The starting design is an 88-residue minibinder with three helices and a short strand, modelled against an SRPBCC family protein from Qipengyuania. Its first helix lies along a largely hydrophobic surface, with the other two helping at the edge.

Target: MKRLEFRTELRSDAQTVWNTVITMNGIAEEMRPLVRMTAPEGVNDLRDTFNPDGSPMFTSRFLAFGKVPLGQTRLCFSELSEEHTARRFGFVENSQMTGMRSWRHERVVAANEAGSEVTDRLAFEPLFAPGVAKLAVARFFRHRHSRLKEMFG

Starting binder: DDDDDDDYYGFEAILFYAFIGALLIYLYDDDDYDDYDYYDDDDDSADDDLLEVLADAAYYKRLYEASGGKNPTAFMLYLIALIAAAAA

Modelled complex:
């Protein structure tokens, strides 16, 4: 089991960040230009596709530079939390992902004195090349957090 | 007969790792971005990422040799691991 954690402080308020990063359009901006995730027609806000019983929402494909298929994920949120008074939002994703025996991703967007902070916690078990997989995932999330800084300050 | 929990398109996973590995080398120039990569079984030495990648390389090299050069997937994964080691 591999584990990683990323934290980035942002100048934008937590609600603004959350309302963006919980959408497929926002995720596309966060991952640009490396990867694009597909979605069914008419799907954008993932809160609209969330199943409270934890069942899968839809299958998304990963496309390198929007073109080259890299695999897919059967996207599944086991938790979705919106604490508006505390200004703390998040999800826990447990998805079936290409190349992984297991994939768990927790994201928290919380208000702080500077604006907000995004925390990503990952736990995953690669099917092969676990060292390469861990490095690849780490660099991908580093990119995503760099993009978040560009988008939200 | 519910085996939809793994092993789906292994070659797509190989393509994913190869693509990300090449981009990691291209983006090797880190600025002072203040993120922490944490832990795998509580072993946090600074060289652990390189050692894990080199272990992958050694493993797939042995698989390729054991096949008598007839396992191209093992050879590709060996090469990918060497590229990743250069990026680690």
């Amino acid at each position: 089991m591999k584990r990683l954690e990323f934290r980035t402080e942002l100048r934008s308020d937590a609600q603004t960040v959350w309302n963006t990063v919980i959408t497929m359009n926002g995720i596309a901006e966060e991952m640009r230009p490396l990867v694009r995730m597909t979605a069914p027609e008419g799907v954008n806000d993932l809160r609209d596709t969330f199943n409270p019983d934890g069942s899968p929402m839809f299958t998304s494909r990963f496309l390198a530079f929007g073109k080259v298929p890299l695999g897919q994920t059967r996207l599944c949120f086991s938790e979705l939390s919106e604490e508006h008074t505390a200004r703390r939002f998040g999800f826990v994703e447990n998805s079936q992902m290409t190349g992984m025996r297991s994939w768990r991703h927790e994201r928290v967007v919380a208000a702080n004195e500077a604006g907000s902070e995004v925390t990503d916690r990952l736990a995953f078990e690669p099917l092969f090349a676990p060292g390469v997989a861990k490095l690849a995932v780490a660099r991908f999330f580093r990119h995503r957090h760099s993009r978040l800084k560009e988008m939200f300050g | 007969d519910d085996d939809d929990d793994d092993d789906y398109y292994g070659f797509e996973a190989i393509l994913f790792y190869a693509f990300i590995g090449a981009l990691l080398i291209y983006l090797y120039d880190d600025d002072d971005y203040d993120d922490y990569d944490y832990y795998d079984d509580d072993d946090d030495s600074a060289d652990d990422d390189l050692l894990e990648v080199l272990a992958d390389a050694a493993y797939y090299k042995r698989l390729y040799e054991a096949s008598g050069g007839k396992n191209p997937t093992a050879f590709m994964l060996y090469l990918i691991a060497l590229i990743a080691a250069a990026a680690a």

Every structure and outcome here is computed, with no affinity measured. On the first helix, binder Phe16 and Phe19 rest on target Leu70, Tyr17 hydrogen-bonds to the backbone of target Gly99, and Ile20 and Leu24 meet the target helix carrying Leu135, Ala136 and Arg139. Changes are always to the binder, and each variant is compared with the template, meaning the best design so far.

The predicted verdict on p.Leu24Ile/p.Asp41Glu is essentially unchanged binding, so the template stays. Ile24 keeps target Leu135 but loses Arg139, while Glu41 puts its negative charge near target Glu5. Neither difference seems to cost much.

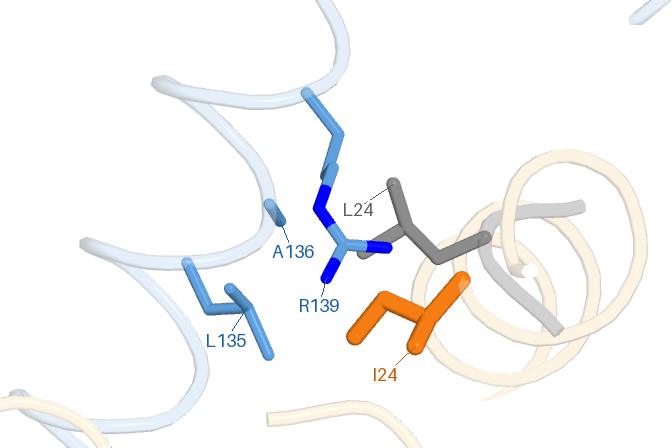
p.Leu24Ile beside target Leu135, Ala136 and Arg139, with the old side chain gray, the new one orange and the target blue. Here and below, any dashes link polar atoms that lie close in one sampled model; a bond that most other predictions lack is treated as absent in the text.

With p.Asp30Tyr/p.Asp42Ser/p.Thr73Arg, predicted binding improves, and this becomes the template. Binder Asp42 had no stable contact, whereas Ser42 packs against target Lys2 and hydrogen-bonds to the Arg3 backbone, as if pairing with that strand. Tyr30 only grazes target His143, and position 73 stays out of contact. The pose also shifts, bringing binder Tyr26 onto target Leu34 and Leu27 onto Arg139, so no single change can take the credit.

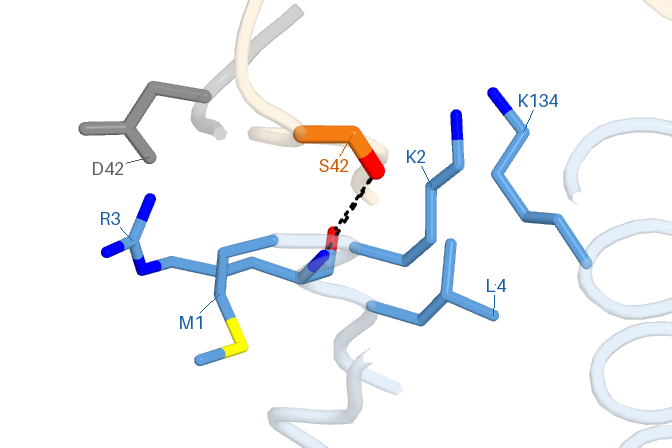
p.Asp42Ser near target Lys2, Arg3 and Lys134, with the old binder laid onto the new pose.

Carrying p.Ile20Leu/p.Glu52Gln, the binder is expected to bind more readily, and both changes join the template. Leu20 sits on target Ala136 just as isoleucine did. Gln52 trades salt bridges with target Lys2 and Lys134 for a hydrogen bond to Lys134. Binder Phe16 gains target Thr98, and Tyr17 packs against Gly99 and Ala129, so the benefit may lie in how the first helix settles.

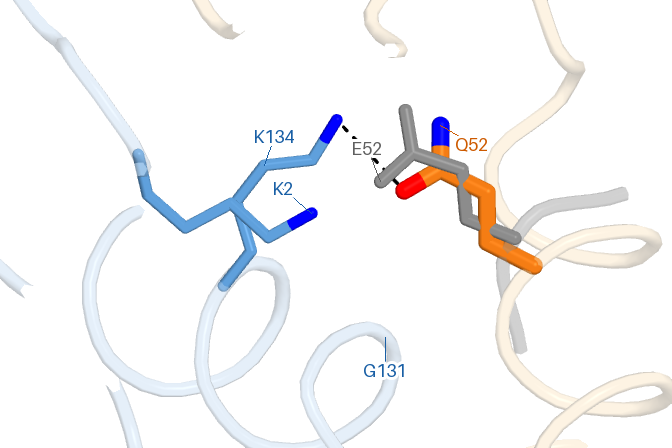
p.Glu52Gln with target Lys2, Gly131 and Lys134.

Once p.Phe16Leu/p.Tyr38Met is in the sequence, predicted affinity is lower, and the pair is dropped. Leu16 touches target Leu70 in place of Phe62 and Thr98. Tyr38 covered target Leu4, Phe6 and Ala138, of which methionine retains only Phe6. Both patches probably suit a broad ring better than an aliphatic chain.

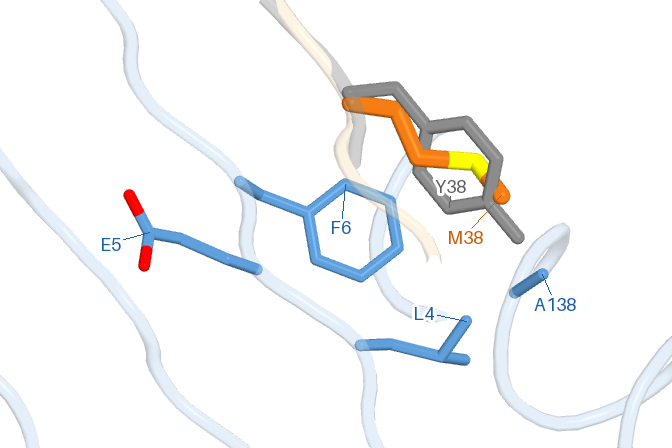
p.Tyr38Met against target Leu4, Phe6 and Ala138.

The verdict on p.Phe19His/p.Tyr38Phe/p.Ala84Arg is sharply reduced predicted binding, and the template stands. No reliable pose emerges, so only the old contacts offer clues. Histidine brings polarity to the greasy patch of target Val35, Ala64, Phe65 and Leu70, arginine may crowd target Val132, and position 38 loses its hydroxyl. Any of these could contribute.

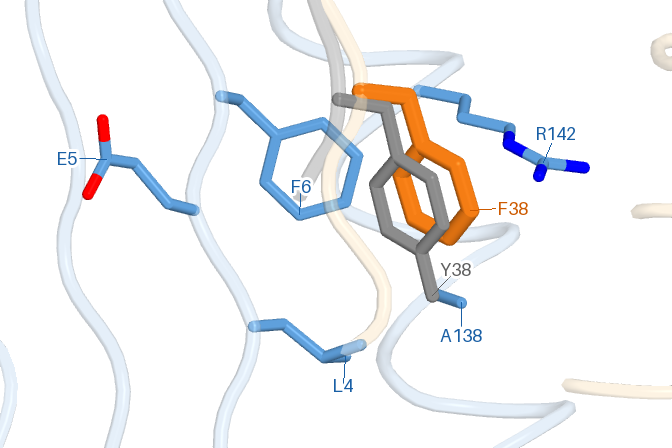
p.Tyr38Phe with target Leu4, Phe6, Ala138 and Arg142.

For p.Ile14Val/p.Leu24Phe/p.Asp49Glu, modelled binding deteriorates badly, and nothing is kept. The shorter Val14 no longer holds target Phe128, and Phe24 loses leucine's contacts with target Leu135, Ala136 and Arg139. Glu49 still touches target Leu135, which makes the two hydrophobic changes likelier culprits. A rigid ring may simply fit poorly against that helix.

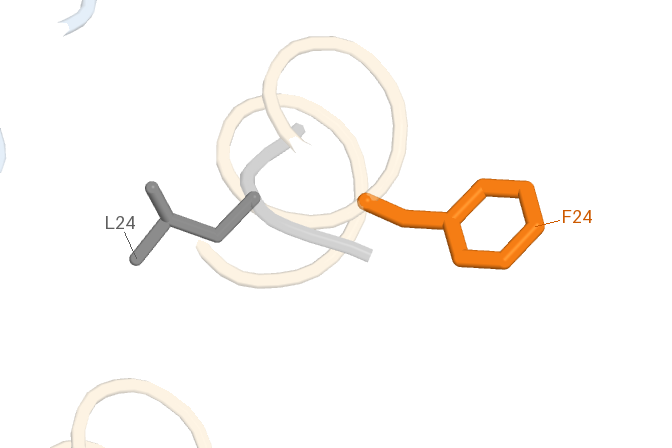
p.Leu24Phe with the old binder laid onto the new pose and no target residue close enough to draw.

With p.Glu12Gln/p.Ala13Ile, the binder is predicted to bind about as before, leaving the template in place. Glu12 only brushed target Thr98, while Gln12 packs on Leu70 and Gly71 and hydrogen-bonds to the Leu70 backbone. Ile13 keeps alanine's contact with target Phe128. Binder Tyr17 loses some packing, perhaps cancelling the gains.

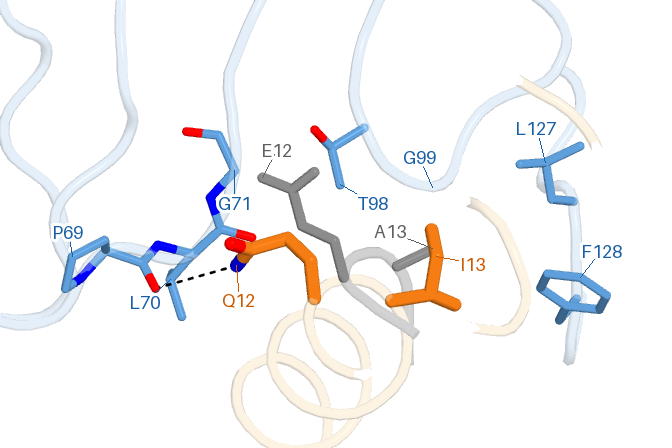
p.Glu12Gln/p.Ala13Ile near target Leu70, Gly71, Thr98 and Phe128.

After p.Asp40Glu/p.Gln52Asn, computed affinity is much lower, and the variant is discarded. Glu40 keeps the salt bridge to target Lys134 and adds one to Arg142, but leaves Leu4. Neighboring binder Tyr38 also lets go of target Leu4 and Ala138. The shorter Asn52 loses its hydrogen bond to target Lys134. Side-chain length seems to matter here even when the functional groups are preserved.

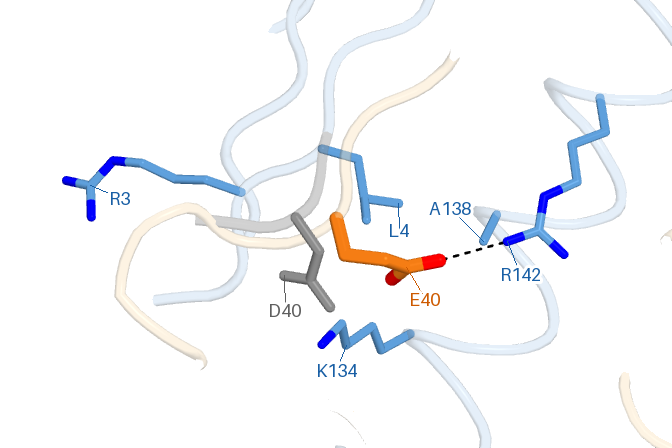
p.Asp40Glu with target Leu4, Lys134 and Arg142.

The prediction for p.Glu12His/p.Leu27Trp/p.Leu77Glu is greatly reduced binding, so it goes no further. The complex cannot be placed with confidence. Binder Leu27 lay against target Leu34 and Arg139, where tryptophan may be too bulky, and Leu77 against target Phe128, an unwelcoming neighbor for a carboxylate. Position 12 had little contact to lose.

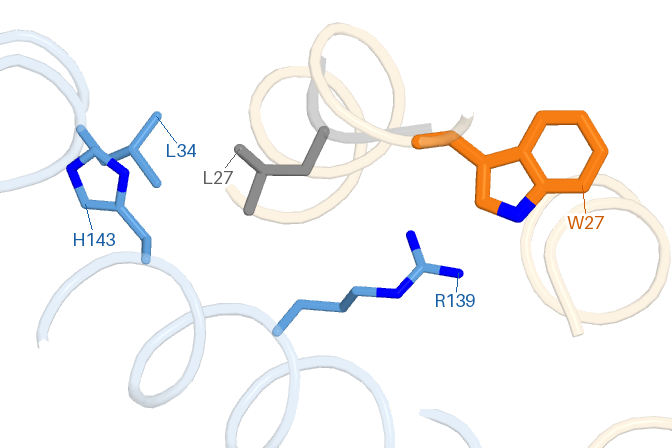
p.Leu27Trp beside target Leu34, Arg139 and His143.

With p.Leu15Phe/p.Ala87Ile, predicted binding deteriorates, and the template is retained. Position 15 merely skims target Leu70 either way. Ile87 lacks the backbone hydrogen bond that alanine made to target Arg139, and binder Tyr17 loses its bond to target Gly99. The extra bulk apparently disturbs the seating without adding useful packing.

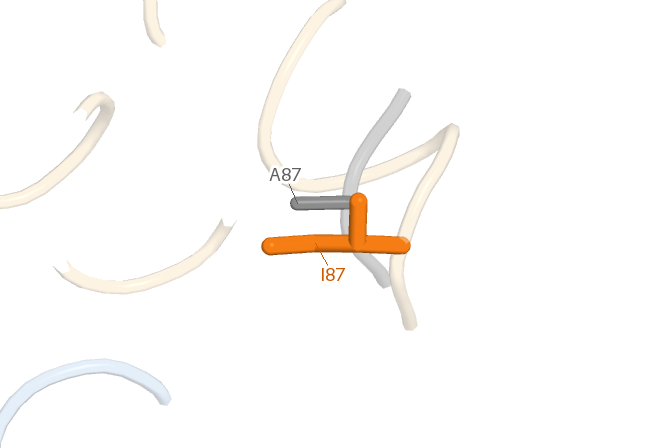
p.Ala87Ile, with no target residue near enough to draw.

Given p.Phe19Val/p.Asp44Glu, the binder is expected to bind less readily, and neither change stays. Valine reaches only target Leu70, giving up Val35, Ala64 and Phe65, so hydrophobicity without reach looks insufficient. Glu44 also loses aspartate's salt bridge to target Lys2, and the two effects cannot be separated.

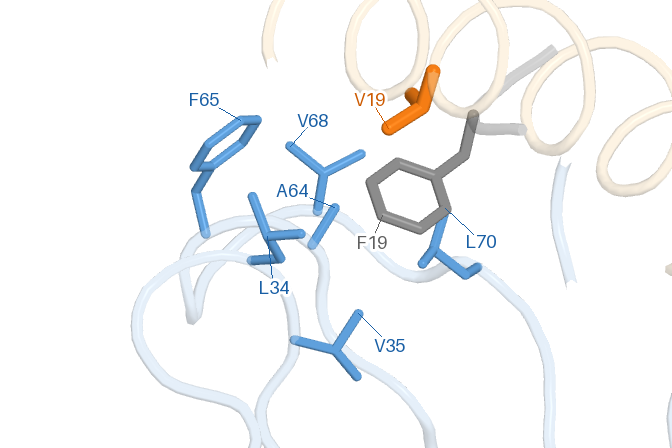
p.Phe19Val with target Val35, Ala64, Phe65 and Leu70.

Once p.Tyr33Phe/p.Ile80Phe is in, predicted affinity is far lower, and the pair is set aside. Phe33 actually extends its packing from target Ser146 to His145 and Lys149, while position 80 loses only a faint touch on target Val132. These local contacts do not explain the size of the drop, though binder Phe16, Tyr17 and Asp40 all lose packing elsewhere.

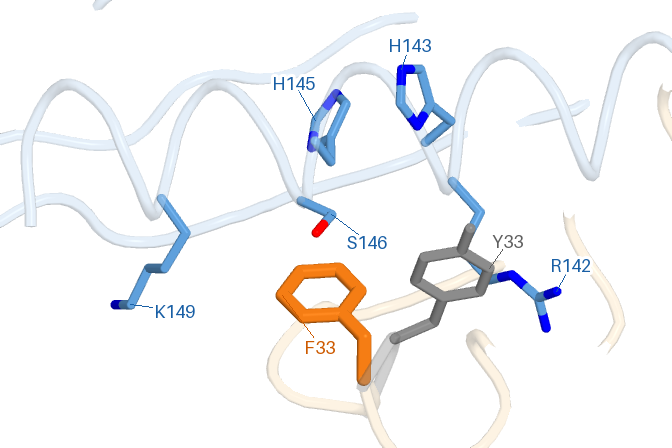
p.Tyr33Phe near target His145, Ser146 and Lys149.

The verdict on p.Tyr8Phe/p.Tyr28Arg is improved predicted binding, making this the new template. Binder Tyr8 had no lasting contact, but Phe8 lies against target Gln72, Gln96, Met97 and Thr98 and forms a backbone hydrogen bond with Gly99. Losing the hydroxyl plausibly makes the ring easier to bury. Arg28 goes from no contact to grazing target Arg139, so Phe8 is the likelier contributor, although it is not tested alone.

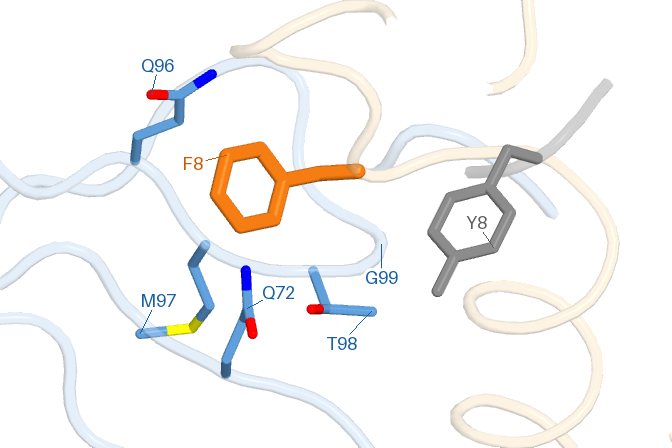
p.Tyr8Phe with target Gln72, Gln96, Met97, Thr98 and Gly99, the old binder laid onto the new pose.

For p.Tyr9Gly/p.Ala87Lys, modelled binding falls steeply, and the template holds. Glycine removes the ring that rested on target Leu127 and may loosen the loop carrying binder Phe8. Lys87, like isoleucine earlier, loses the backbone bond to target Arg139, and it also brings a like charge toward that residue.

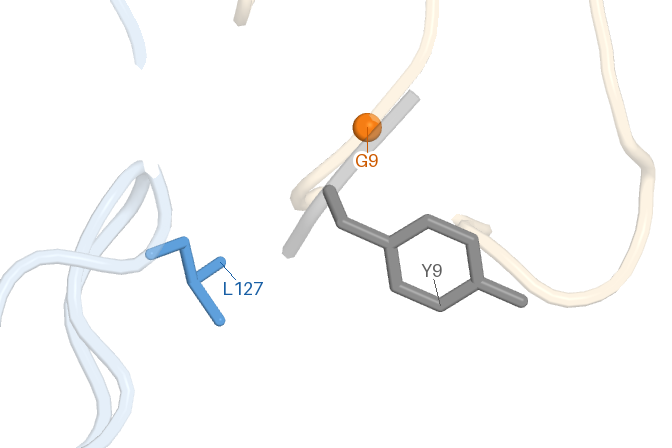
p.Tyr9Gly next to target Leu127.

With p.Asp7Tyr/p.Asp41Glu, the binder should bind much as before according to the prediction, so neither is adopted. Tyr7 reaches target Arg61 and Gln72, hydrogen-bonding to the former, where aspartate had no firm contact. Glu41 preserves the backbone bond to target Arg3 but again approaches Glu5. Repulsion might offset the gain, or both effects may be small.

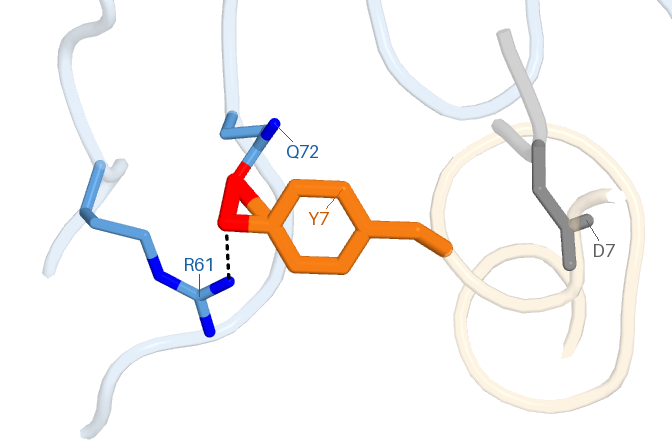
p.Asp7Tyr with target Arg61 and Gln72, the old binder laid onto the new pose.

After p.Ala13Arg/p.Leu15Tyr, expected affinity is much lower, and both are rejected. Ala13 sat lightly against target Thr98, Gly99, Leu127 and Phe128. Arginine packs on Phe128, but binder Ile14 loses that residue and Phe16 loses target Phe62. Tyr15 gives up a marginal contact with target Leu70. Since isoleucine was tolerated at 13, arginine's length or charge is a more plausible problem than any growth beyond alanine.

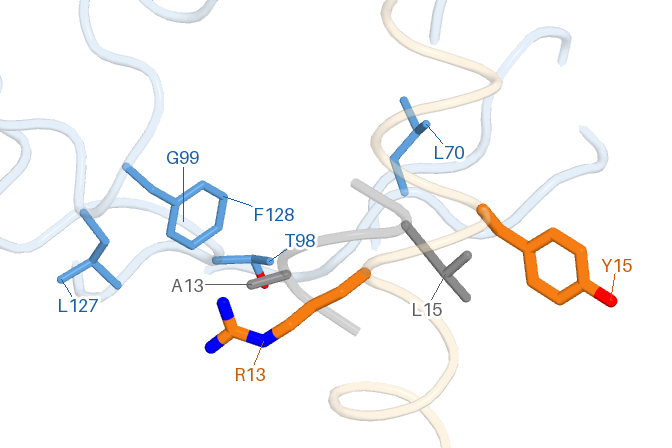
p.Ala13Arg/p.Leu15Tyr near target Leu70, Thr98, Gly99, Leu127 and Phe128.

The computed verdict on p.Phe8Leu/p.Leu77Gln is severely reduced binding, with no change of template. There is no trustworthy pose to inspect. Leucine removes the ring spanning target Gln72 and Gln96 to Thr98, and glutamine puts a polar group where Leu77 met target Phe128. Both variants with a polar residue at 77 lose their pose, although each carries other changes.

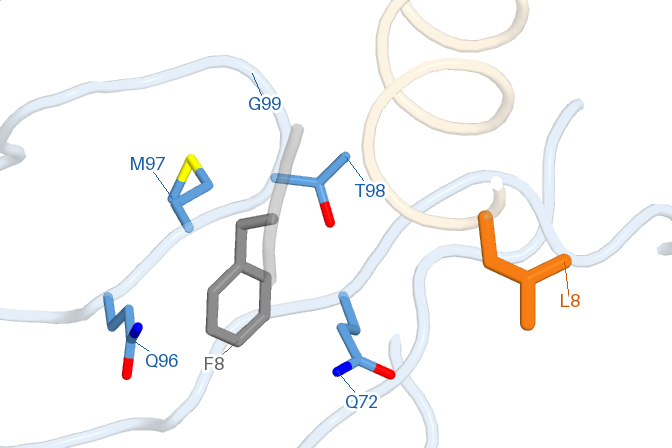
p.Phe8Leu with target Gln72 and Gln96 to Gly99, the variant laid onto the earlier design's pose.

With p.Leu24Ile/p.Ser42Asp, predicted binding holds about steady, and so does the template. Ile24 keeps target Leu135, Ala136 and the backbone bond to Arg139, swapping packing on Arg139 for Val132. Asp42 exchanges serine's bond to the target Arg3 backbone for a salt bridge with Lys2. Serine therefore looks dispensable here, even though it arrived in an improved variant.

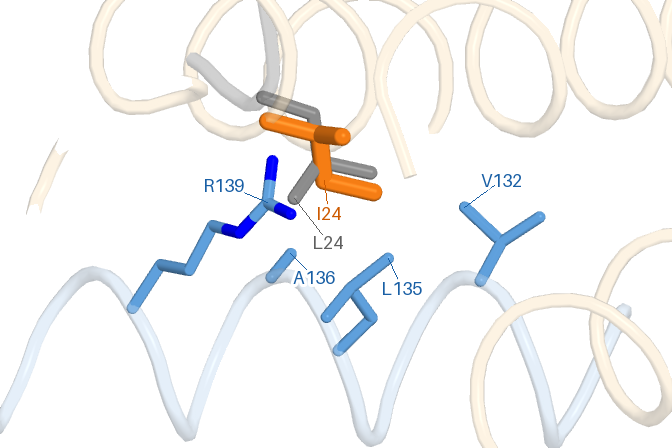
p.Leu24Ile with target Val132, Leu135, Ala136 and Arg139.

The best design overall is p.Tyr8Phe/p.Ile20Leu/p.Tyr28Arg/p.Asp30Tyr/p.Asp42Ser/p.Glu52Gln/p.Thr73Arg, predicted to bind far better than the start and with a confidently modelled interface.

Final binder: DDDDDDDFYGFEAILFYAFLGALLIYLRDYDDYDDYDYYDDSDDSADDDLLQVLADAAYYKRLYEASGGKNPRAFMLYLIALIAAAAA

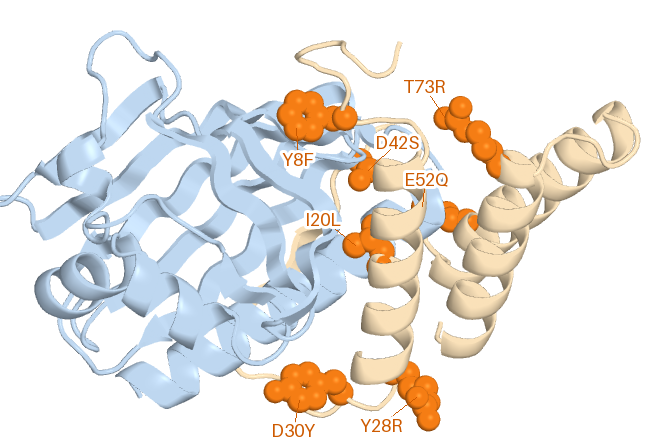
The whole final complex, with the target pale blue, the binder pale orange and side chains that differ from the start as orange spheres.

Because the changes come in groups, what this target wants has to be inferred. The predictions favor binder aromatics at 8, 9, 16 and 19, covering target Gln96 to Thr98, Leu127, Phe62 and the Phe65/Leu70 patch respectively, with Tyr17 bonding to the target backbone at Gly99, Leu127 and Phe128. They favor aliphatic side chains at binder 14 and 77 against target Phe128, leucine at 20 and 27, and leucine or isoleucine at 24.

Along the target's first strand, they favor backbone pairing by binder residues 37, 39, 41 and 43, with Tyr38 over target Leu4 and Phe6. Binder Asp40, Asp44 and Gln52 supply polar partners of suitable length for target Lys134. The predictions argue against shrinking the interface rings, putting polar groups at binder 19 or 77, arginine at 13, large rings at 24, 27 or 80, and enlarging the alanines at 84 and 87.